# Side-chain chemistry in a minibinder for a CinA domain protein

How can a small protein cover a surface where greasy side chains lie among hydroxyls, charges and exposed backbone? Burying nonpolar atoms is generally favorable, but a polar group that loses its water needs a new partner. That is the problem posed by this helix-and-strand site on a CinA C-terminal domain-containing protein from Actinomycetota.

Target sequence: MALSNEIIGFAAEIVEHLRERGETISTAESLTAGAVSSAIVTISGASDVFVGGVTAYRDGVKASHLWVDPALIEKHTVISEEVAVAMAKGAIKSFGTTWAIGTTGVAGPNPLDGHPVGAVWVAIEGPISQTIELSLSGERESVRNAATSSAIATFARILRHRV

Starting binder sequence: MKEAFDFNLGNVYAKIMEDGKVKIKKLPSEDDEPDFDSDFEEVDMDNVTLVFEDDDYILYMIDYEDDEIVFAKVLKR

Predicted starting complex, target first:
Amino acid sequence: MALSNEIIGFAAEIVEHLRERGETISTAESLTAGAVSSAIVTISGASDVFVGGVTAYRDGVKASHLWVDPALIEKHTVISEEVAVAMAKGAIKSFGTTWAIGTTGVAGPNPLDGHPVGAVWVAIEGPISQTIELSLSGERESVRNAATSSAIATFARILRHRV
Amino acid sequence: MKEAFDFNLGNVYAKIMEDGKVKIKKLPSEDDEPDFDSDFEEVDMDNVTLVFEDDDYILYMIDYEDDEIVFAKVLKR
Repeated sequence: MALSNEIIGFAAEIVEHLRERGETISTAESLTAGAVSSAIVTISGASDVFVGGVTAYRDGVKASHLWVDPALIEKHTVISEEVAVAMAKGAIKSFGTTWAIGTTGVAGPNPLDGHPVGAVWVAIEGPISQTIELSLSGERESVRNAATSSAIATFARILRHRV
Repeated sequence: MKEAFDFNLGNVYAKIMEDGKVKIKKLPSEDDEPDFDSDFEEVDMDNVTLVFEDDDYILYMIDYEDDEIVFAKVLKR
């Protein structure tokens, strides 16, 4: 997973801001499959703030390891704001962190559950809650990279403006 | 760069001009049809972030008023 220098810089901001406040983060990743976590841990000092994460690639893992209500998945599909939020909240519950980032979406090459390739939800949960709906383009790798980059940029922006 | 009309969600439209400036239009409702020829408001470029780029497109994150975030795709082709 190749990230731009700008996104690496945002990951550094995340680590710095969280360290300054004594805060922590975990991840709940589906389509990005650990790429968000990887971006954070690339930064020296990340072990002070990053606790852990779950790659919840199959629906059942969202329920069993992130406490996502199976009824929510049935009602909204896994490609939904509701499931992304539940995944992030589940990570906070599982890891005891201040913040969490949840990602779910369709990387391709085929649509999933009636959603087109590139349909992605990012949820950030903690003292501030934010969701982002994305309509990404390109091949599987591009969709996964853009989703990862968007999640990192969004969280960095939230922390920068929290003052 | 061409105009980009890709939406994060709802009633906000973004346009990226050939000179690199970004303009935003917020409609009163998600159900309103956009008029792409009407006035768009210029955004401070300090609020525009390049998030992702490949051979096919650029993805921008735009800080829109009152902490709202908009993502815009600009197709290269």

All structures and outcomes here are computed rather than measured, with binding predicted from a model's score for the interface. Each mutant is compared with the parent, the best design up to that point. Edits are always in the binder, and residues numbered above 100 always belong to the target.

1. What happens with F52W/L59V, a larger ring on strand 3 and a shorter side chain on strand 4? The mutant ranks lower and is dropped. Phe52 lies against the target's Ser142, Asn145 and Ala146, while tryptophan keeps only the last two. Valine hardly reaches Leu136, which Leu59 covers, and the binder's Ile69 loses Ile132. Thinner packing is a likely cause, though either edit could be responsible.

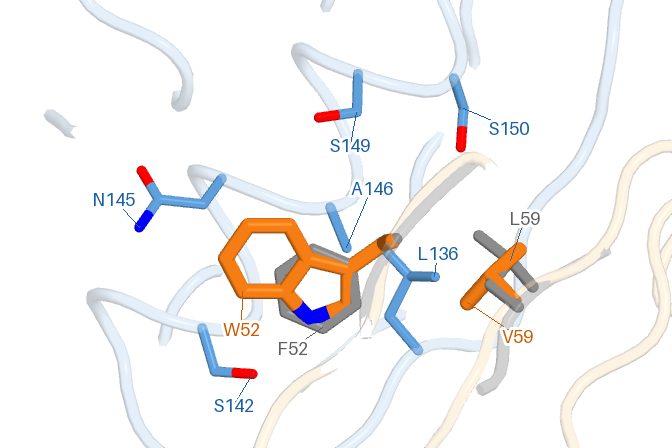
F52W/L59V near target Leu136, Ser142, Asn145 and Ala146, with old side chains in gray, new ones in orange and target residues in blue. These views use one predicted model apiece and draw its polar contacts as dashes; the text goes by what most predictions agree on, which may be fewer bonds.

2. How does V51I/M61L/E65G fare? It is inferior by the score. On strand 3, Ile51 trades the target's Ala153 for target Ile7 and Ser150, adding a backbone hydrogen bond to Ser149. On strand 4, Leu61 keeps Ala153 but lacks methionine's contact with Arg157, which loop residue Gly65 only grazes. Ile69 again loses Ile132, so the losses may outweigh the gains.

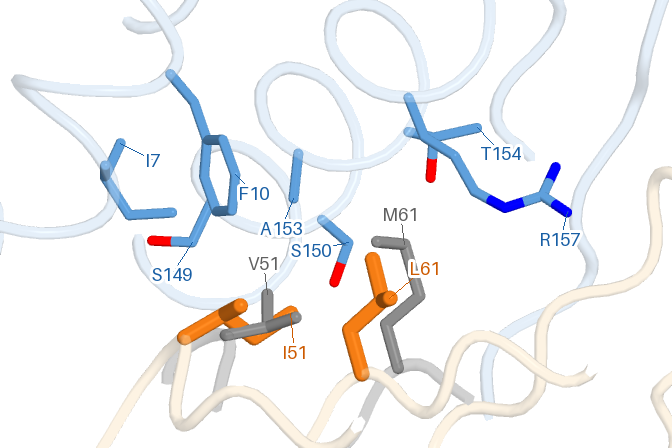
V51I and M61L with target Ile7, Ser149, Ser150, Ala153 and Arg157.

3. What comes of L9P/Y57M/F71Y? This mutant ranks higher, and all three edits pass into the new parent. On strand 5, Tyr71 keeps phenylalanine's packing against the target's Ile132, Leu134 and Ser150 and adds hydrogen bonds to Thr154 and the Ser150 backbone. On strand 4, Met57 gives up tyrosine's bond to the Ser137 backbone but spreads across Leu136, Ser137, Ser142 and Ala146. Pro9, in a loop, largely withdraws from Glu133, while the binder's Asp56 gains Gly138 and a bond to the Glu139 backbone. A hydroxyl-tipped ring and a flexible nonpolar chain plausibly suit this mixed surface, but their contributions cannot be separated.

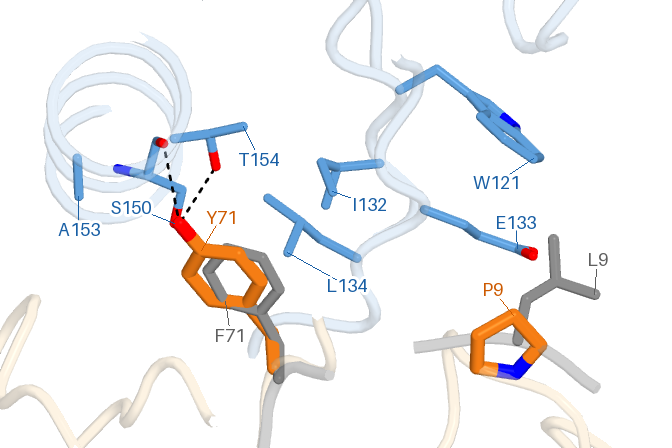
F71Y and L9P with target Ile132, Glu133, Leu134, Ser150 and Thr154.

4. Where does D55E/D67G/K73N land? It ranks lower, so the parent stands. Lys73, on strand 5, hydrogen-bonds to the target's Ser135 and Ser137, which the shorter asparagine scarcely reaches. On the same strand, Gly67 replaces a salt bridge to Arg157 with a backbone hydrogen bond. Loop position 55 has no lasting contact in either form. The lost lysine bonds are one plausible cause.

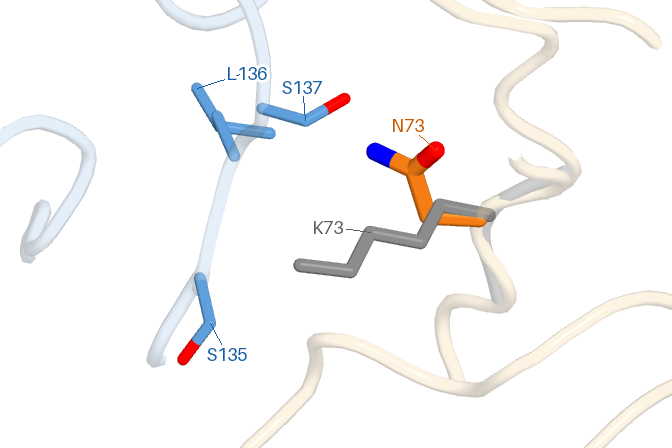
K73N beside target Ser135, Leu136 and Ser137.

5. What does M17E/V51I do? By the score, it is inferior to the parent. Position 17, on strand 1, makes no stable contact before or after. Ile51 keeps the target's Ala153 and now leans on Ser150, while Tyr71 loses its packing and hydrogen bond there and Ile69 loses Ile132. The extra carbon may crowd the tyrosine.

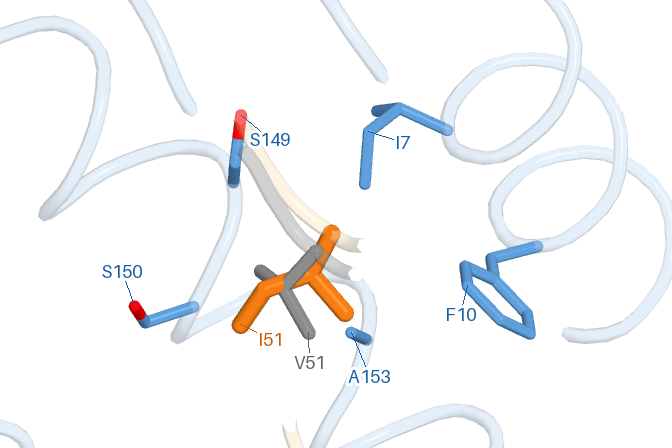
V51I among target Ser149, Ser150 and Ala153.

6. How does L50M/L59F/M61N compare? It ranks far lower. The model cannot place this binder reliably, so there are no new contacts to interpret. In the parent, Leu50 on strand 3 only brushes target Glu6 and Phe10, Leu59 rests on Leu136, and Met61 covers Ala153 and Arg157. A bulky ring and a short polar amide may disrupt that strand 4 packing.

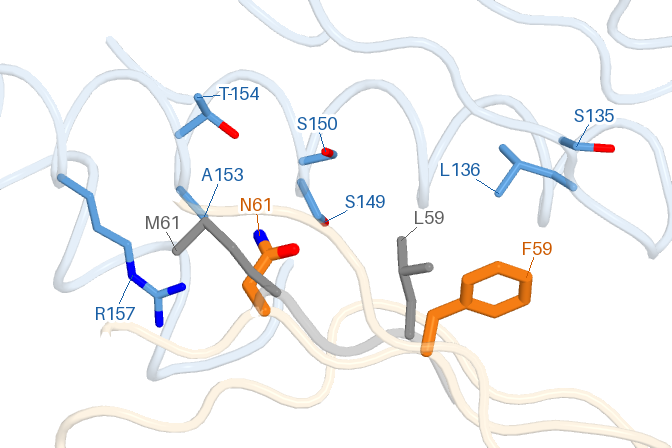
M61N and L59F with target Leu136, Ala153 and Arg157.

7. What is the effect of N8H/M61V? The mutant is far inferior by the score. His8, in a loop, gains packing on the target's Glu133 and a bond to its backbone, but Val61 loses both Ala153 and Arg157. Asp56 also lets go of Glu139 and Ser142, and Met57 of Leu136. Together with the leucine and asparagine mutants, this suggests that methionine's reach matters at position 61.

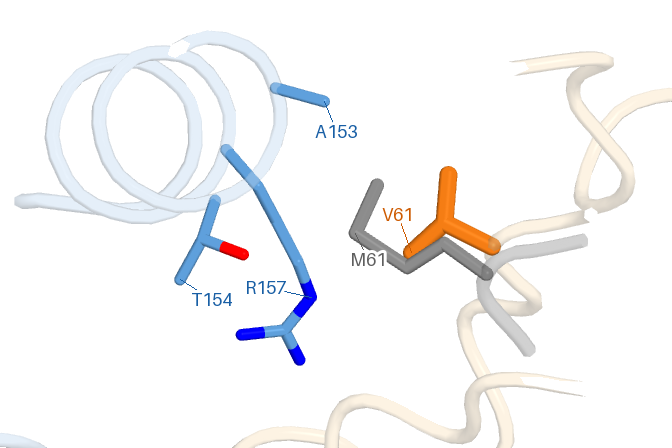
M61V opposite target Ala153, Thr154 and Arg157.

8. What happens with D67G/L75K, both on strand 5? The mutant is superior by the score and becomes the parent, with both edits kept. Gly67 gives up the salt bridge to the target's Arg157, and Lys75, like leucine, only skims Ser137, so the edited residues' contacts do not explain the gain. Elsewhere, Asn11 settles against Ser135, Glu30 bonds to His115, and Lys73 gains Leu136 while losing its bond to Ser137. The benefit may be indirect, perhaps through backbone freedom or reduced negative charge. D67G now seems a less likely culprit in mutant 4.

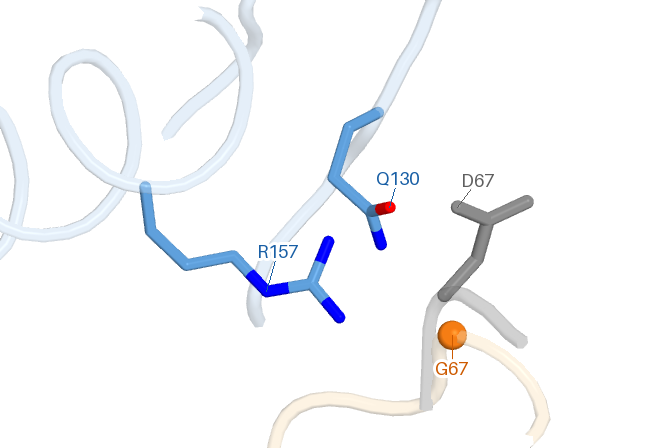
D67G near target Gln130 and Arg157.

9. How does D56Y/K73E fare? It ranks far lower than the new parent. Loop residue Asp56 bonds to the target's Ser142 and the Glu139 backbone, whereas tyrosine loses both bonds and makes a different one to Glu139. Reversing the charge at position 73 moves its bonds from Ser135 to Ser137. Three binder loop contacts also vanish: Gly10's backbone bond to the Ser135 backbone, Asn11's packing on Ser135 and Glu30's bond to His115. The replacement bonds apparently do not compensate.

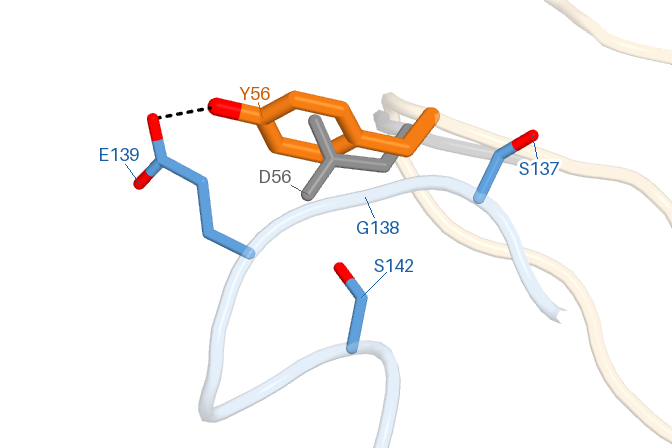
D56Y beside target Gly138, Glu139 and Ser142.

10. What comes of V22L/K73N? The result is inferior by the score. Position 22, on strand 2, has no steady partner on the target either way. Asn73 bonds to the target's Ser137 but abandons Ser135 and Leu136, and the same three loop contacts go, although Pro9 gains Glu133. Lysine's length probably helps it pack and hydrogen-bond at once.

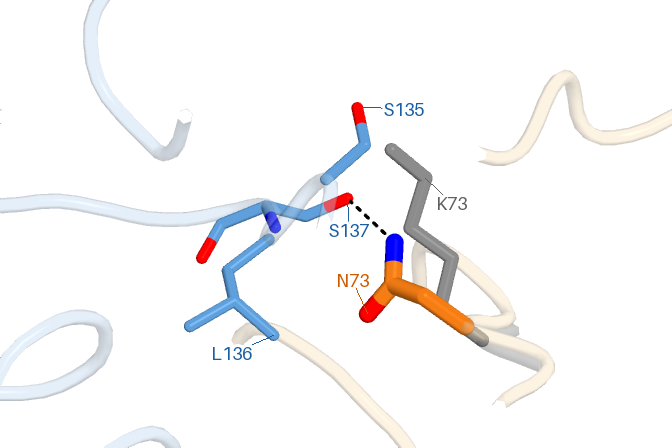
K73N with target Ser135, Leu136 and Ser137.

11. Where does F5I/D56E, a pair of loop edits, land? It ranks lower. Neither residue at position 5 engages the target. Glu56 keeps the charge and the packing on Gly138 and Ser142 but loses both of aspartate's hydrogen bonds, suggesting that length matters here. Pro9 spreads over the target's Glu133, Leu134 and Ser135, while the three loop contacts are lost.

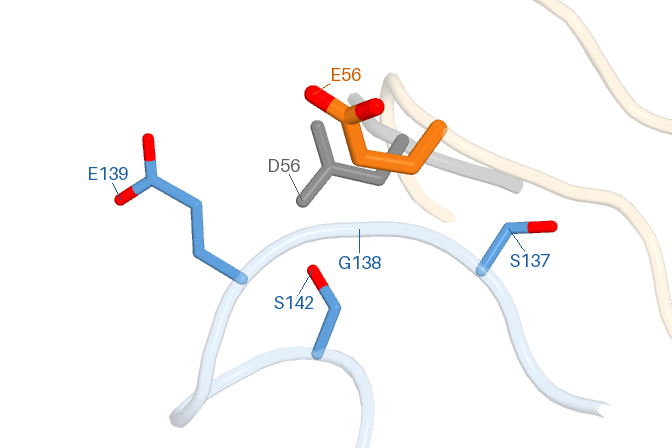
D56E near target Gly138, Glu139 and Ser142.

12. What does F52L/D56F/Y71V do? By the score, this mutant is far inferior. Leu52 loses the target's Ser149, and Phe56 lies along Ser137, Gly138, Glu139 and Ser142 without hydrogen bonding. Of tyrosine's partners, Val71 retains only Leu134. The three loop contacts disappear too. Gains elsewhere, including a bond from Asp63 to His161, seem unable to offset so many losses.

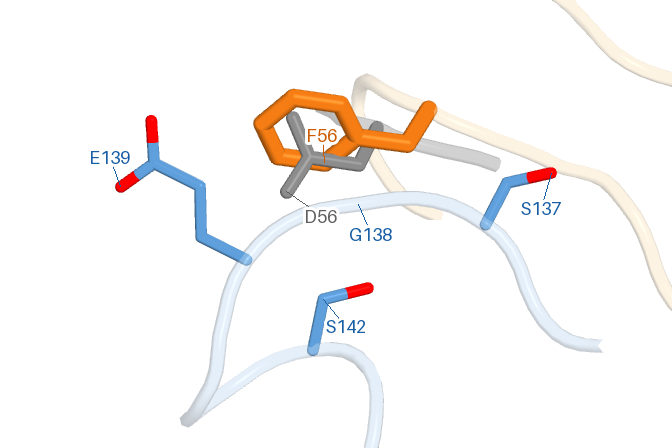
D56F with target Ser137, Gly138, Glu139 and Ser142.

13. How does V51A/D56L/Y64F compare? It ranks far lower than the parent. Ala51 makes only glancing contact with the target's Ser149 and Ala153, where valine packs. Leu56 resembles aspartate in shape, but its side chain cannot hydrogen-bond, and it keeps only Gly138. Phe64, on strand 4, loses a faint contact with Arg157, and the three loop contacts go. Positions 51 and 56 are the likelier causes.

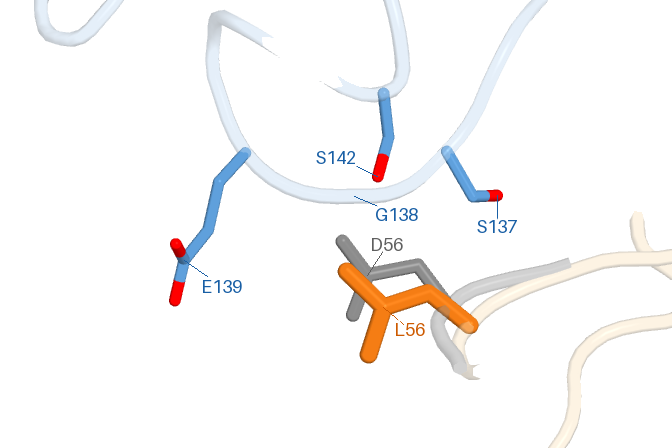
D56L beside target Gly138, Glu139 and Ser142.

14. What is the effect of M17D/K73N? This pair ranks lower. Position 17 still has no settled contact. Asn73 bonds to the target's Ser137 and the Ser135 backbone, yet lacks lysine's packing on Ser135 and Leu136, and the three loop contacts are absent. K73N has now fallen short with three different sets of companion edits, which points to the loss of lysine.

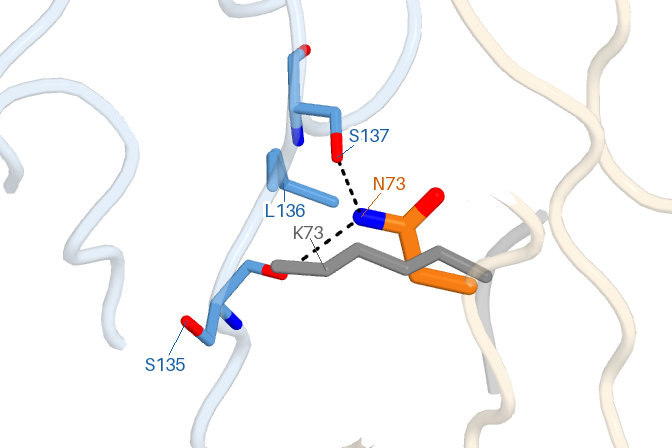
K73N alongside target Ser135, Leu136 and Ser137.

15. What happens with F52H/G67N? It proves inferior by the score. His52 holds the target's Asn145 and Ala146 but loses Ser149, while Asn67 stays as marginal to Gln130 and Arg157 as glycine. Val51 gains Ser150 and Lys73 gains Ser137, but the three loop contacts drop away. A smaller, more polar ring may cover this helix less well.

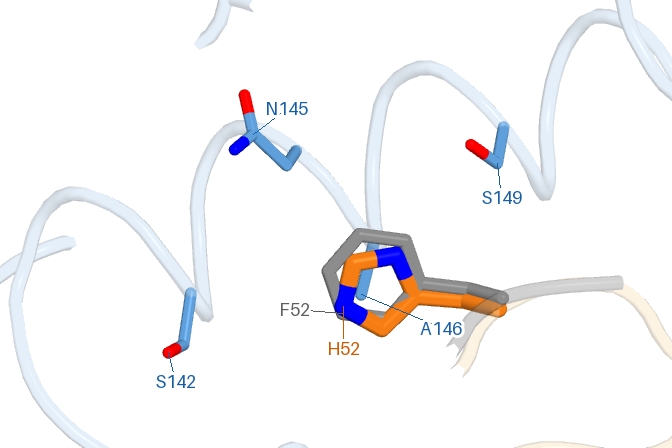
F52H opposite target Asn145, Ala146 and Ser149.

16. How does Y71R/K75Y fare? The mutant ranks far lower. Arg71 still lies against the target's Ile132 and Leu134 and bonds to Thr154, but loses the packing on Ser150 and tyrosine's bonds to the helix backbone. Tyr75 gains packing on Ser137, while the three loop contacts are lost. Placing a charge beside two nonpolar side chains is probably costly.

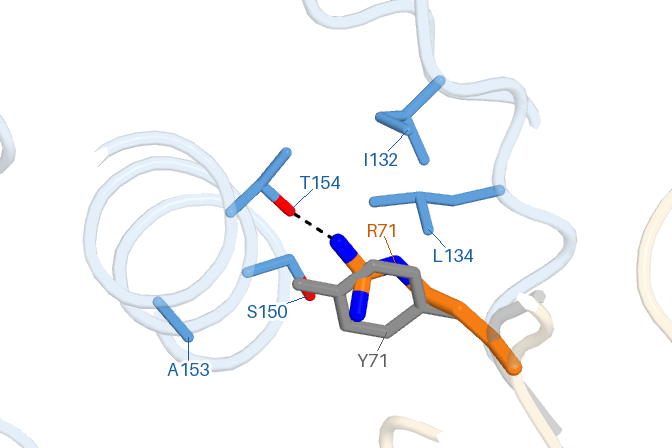
Y71R among target Ile132, Leu134, Ser150 and Thr154.

17. What comes of V51I/Y71H? It is far inferior by the score. His71 keeps the packing on the target's Ile132, Leu134 and Ser150 and bonds to Ser150, but loses the bonds to Thr154 and the helix backbone. Ile51 shifts from Ser149 to Ser150, and the three loop contacts go. Histidine may be too short to replace tyrosine, though V51I also appears in two earlier lower-ranking mutants.

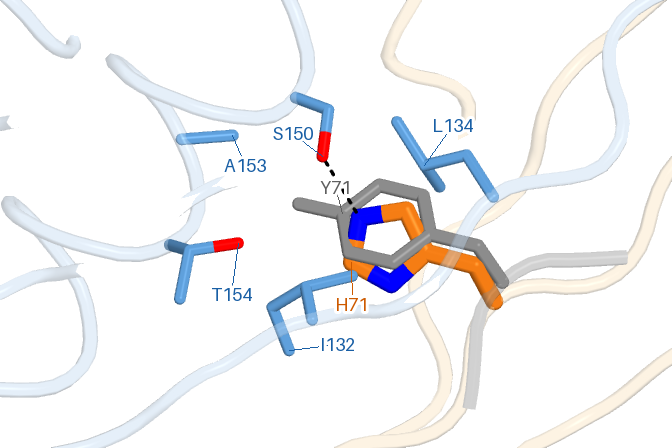
Y71H with target Ile132, Leu134, Ser150 and Thr154.

18. Where does P9K/F52N/K73S land? It ranks far lower. Lys9, like proline, only grazes the target's Glu133. Asn52 retains just Ala146, and Ser73 loses lysine's bonds and packing, so shrinking two interface side chains is the likely cost. The three loop contacts vanish again, but after such varied edits their loss says little about any one position.

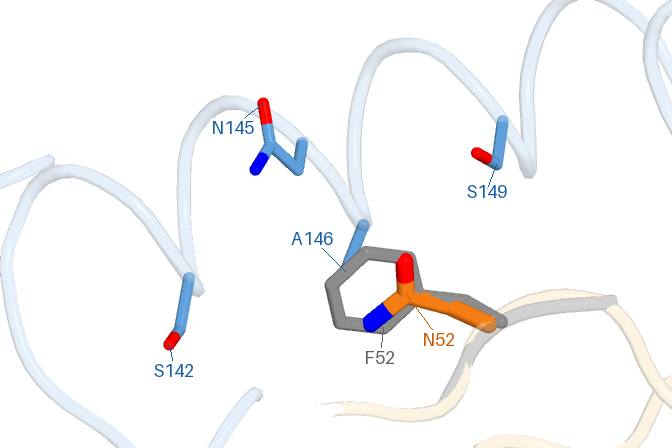
F52N near target Asn145, Ala146 and Ser149.

19. What does N11G/E30P/D63E do? By the score, it is far inferior, and the parent stays. Gly11 loses asparagine's hydrogen bond and packing at the target's Ser135, and Pro30 loses His115 and Pro116. Gly10 and Lys73 each lose a bond to Ser135 as well. On strand 4, Glu63 keeps the Arg157 salt bridge and adds packing and a bond at His161, so the loop edits are the likelier cause.

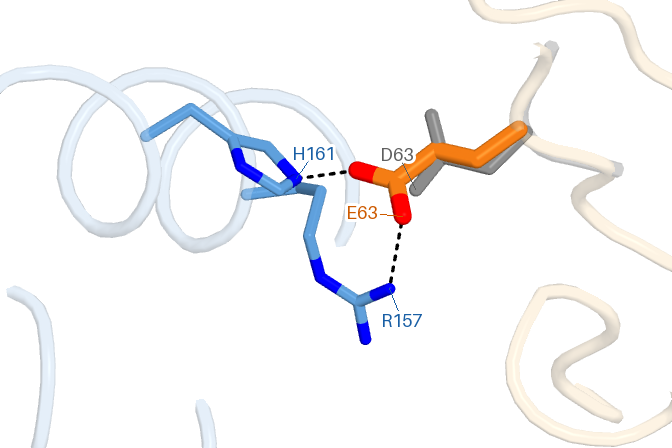
D63E beside target Arg157 and His161.

The best design overall is mutant 8, which carries L9P/Y57M/D67G/F71Y/L75K. It ranks far higher than the starting binder, and its interface is predicted with confidence.

Final binder sequence: MKEAFDFNPGNVYAKIMEDGKVKIKKLPSEDDEPDFDSDFEEVDMDNVTLVFEDDDMILYMIDYEDGEIVYAKVKKR

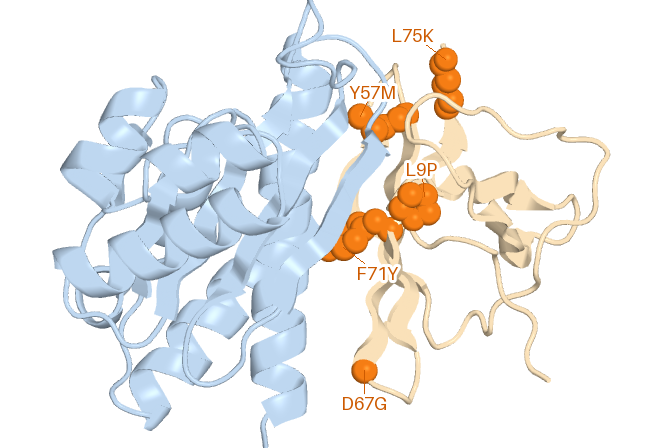
The whole final complex, with the target in pale blue, the binder in pale orange and side chains that differ from the start as orange spheres.

What does this target want from a binder? Every mutant combines edits, so preferences at single positions are inferences. Along the target's helix and neighboring strand, the predictions favor nonpolar side chains of closely matched size: Val51 against Ser149 and Ala153, Phe52 across Asn145, Ala146 and Ser149, Met57 and Leu59 on Leu136, and Ile69 on Ile132. At position 61 they favor a long, flexible methionine that reaches Arg157. At position 71 they favor tyrosine, whose ring covers Ile132 and Leu134 while its hydroxyl can bond to the helix.

Around this packing, the predictions favor polar groups with suitable reach: a short Asp56 for Ser142 and the Glu139 backbone, a long Lys73 for Ser135, and loops that present Gly10 and Asn11 to Ser135 and Glu30 to His115. Asp54 bonds to Ser142 and Asp63 pairs with Arg157, while a second acid at position 67 appears dispensable. The predictions disfavor resizing Val51 or Phe52, shortening Met61 or Lys73, lengthening Asp56 or making it nonpolar, and putting a small or charged residue at position 71. Extra contacts in one place seldom seem to repay the loss of well-fitted packing and hydrogen bonds in another.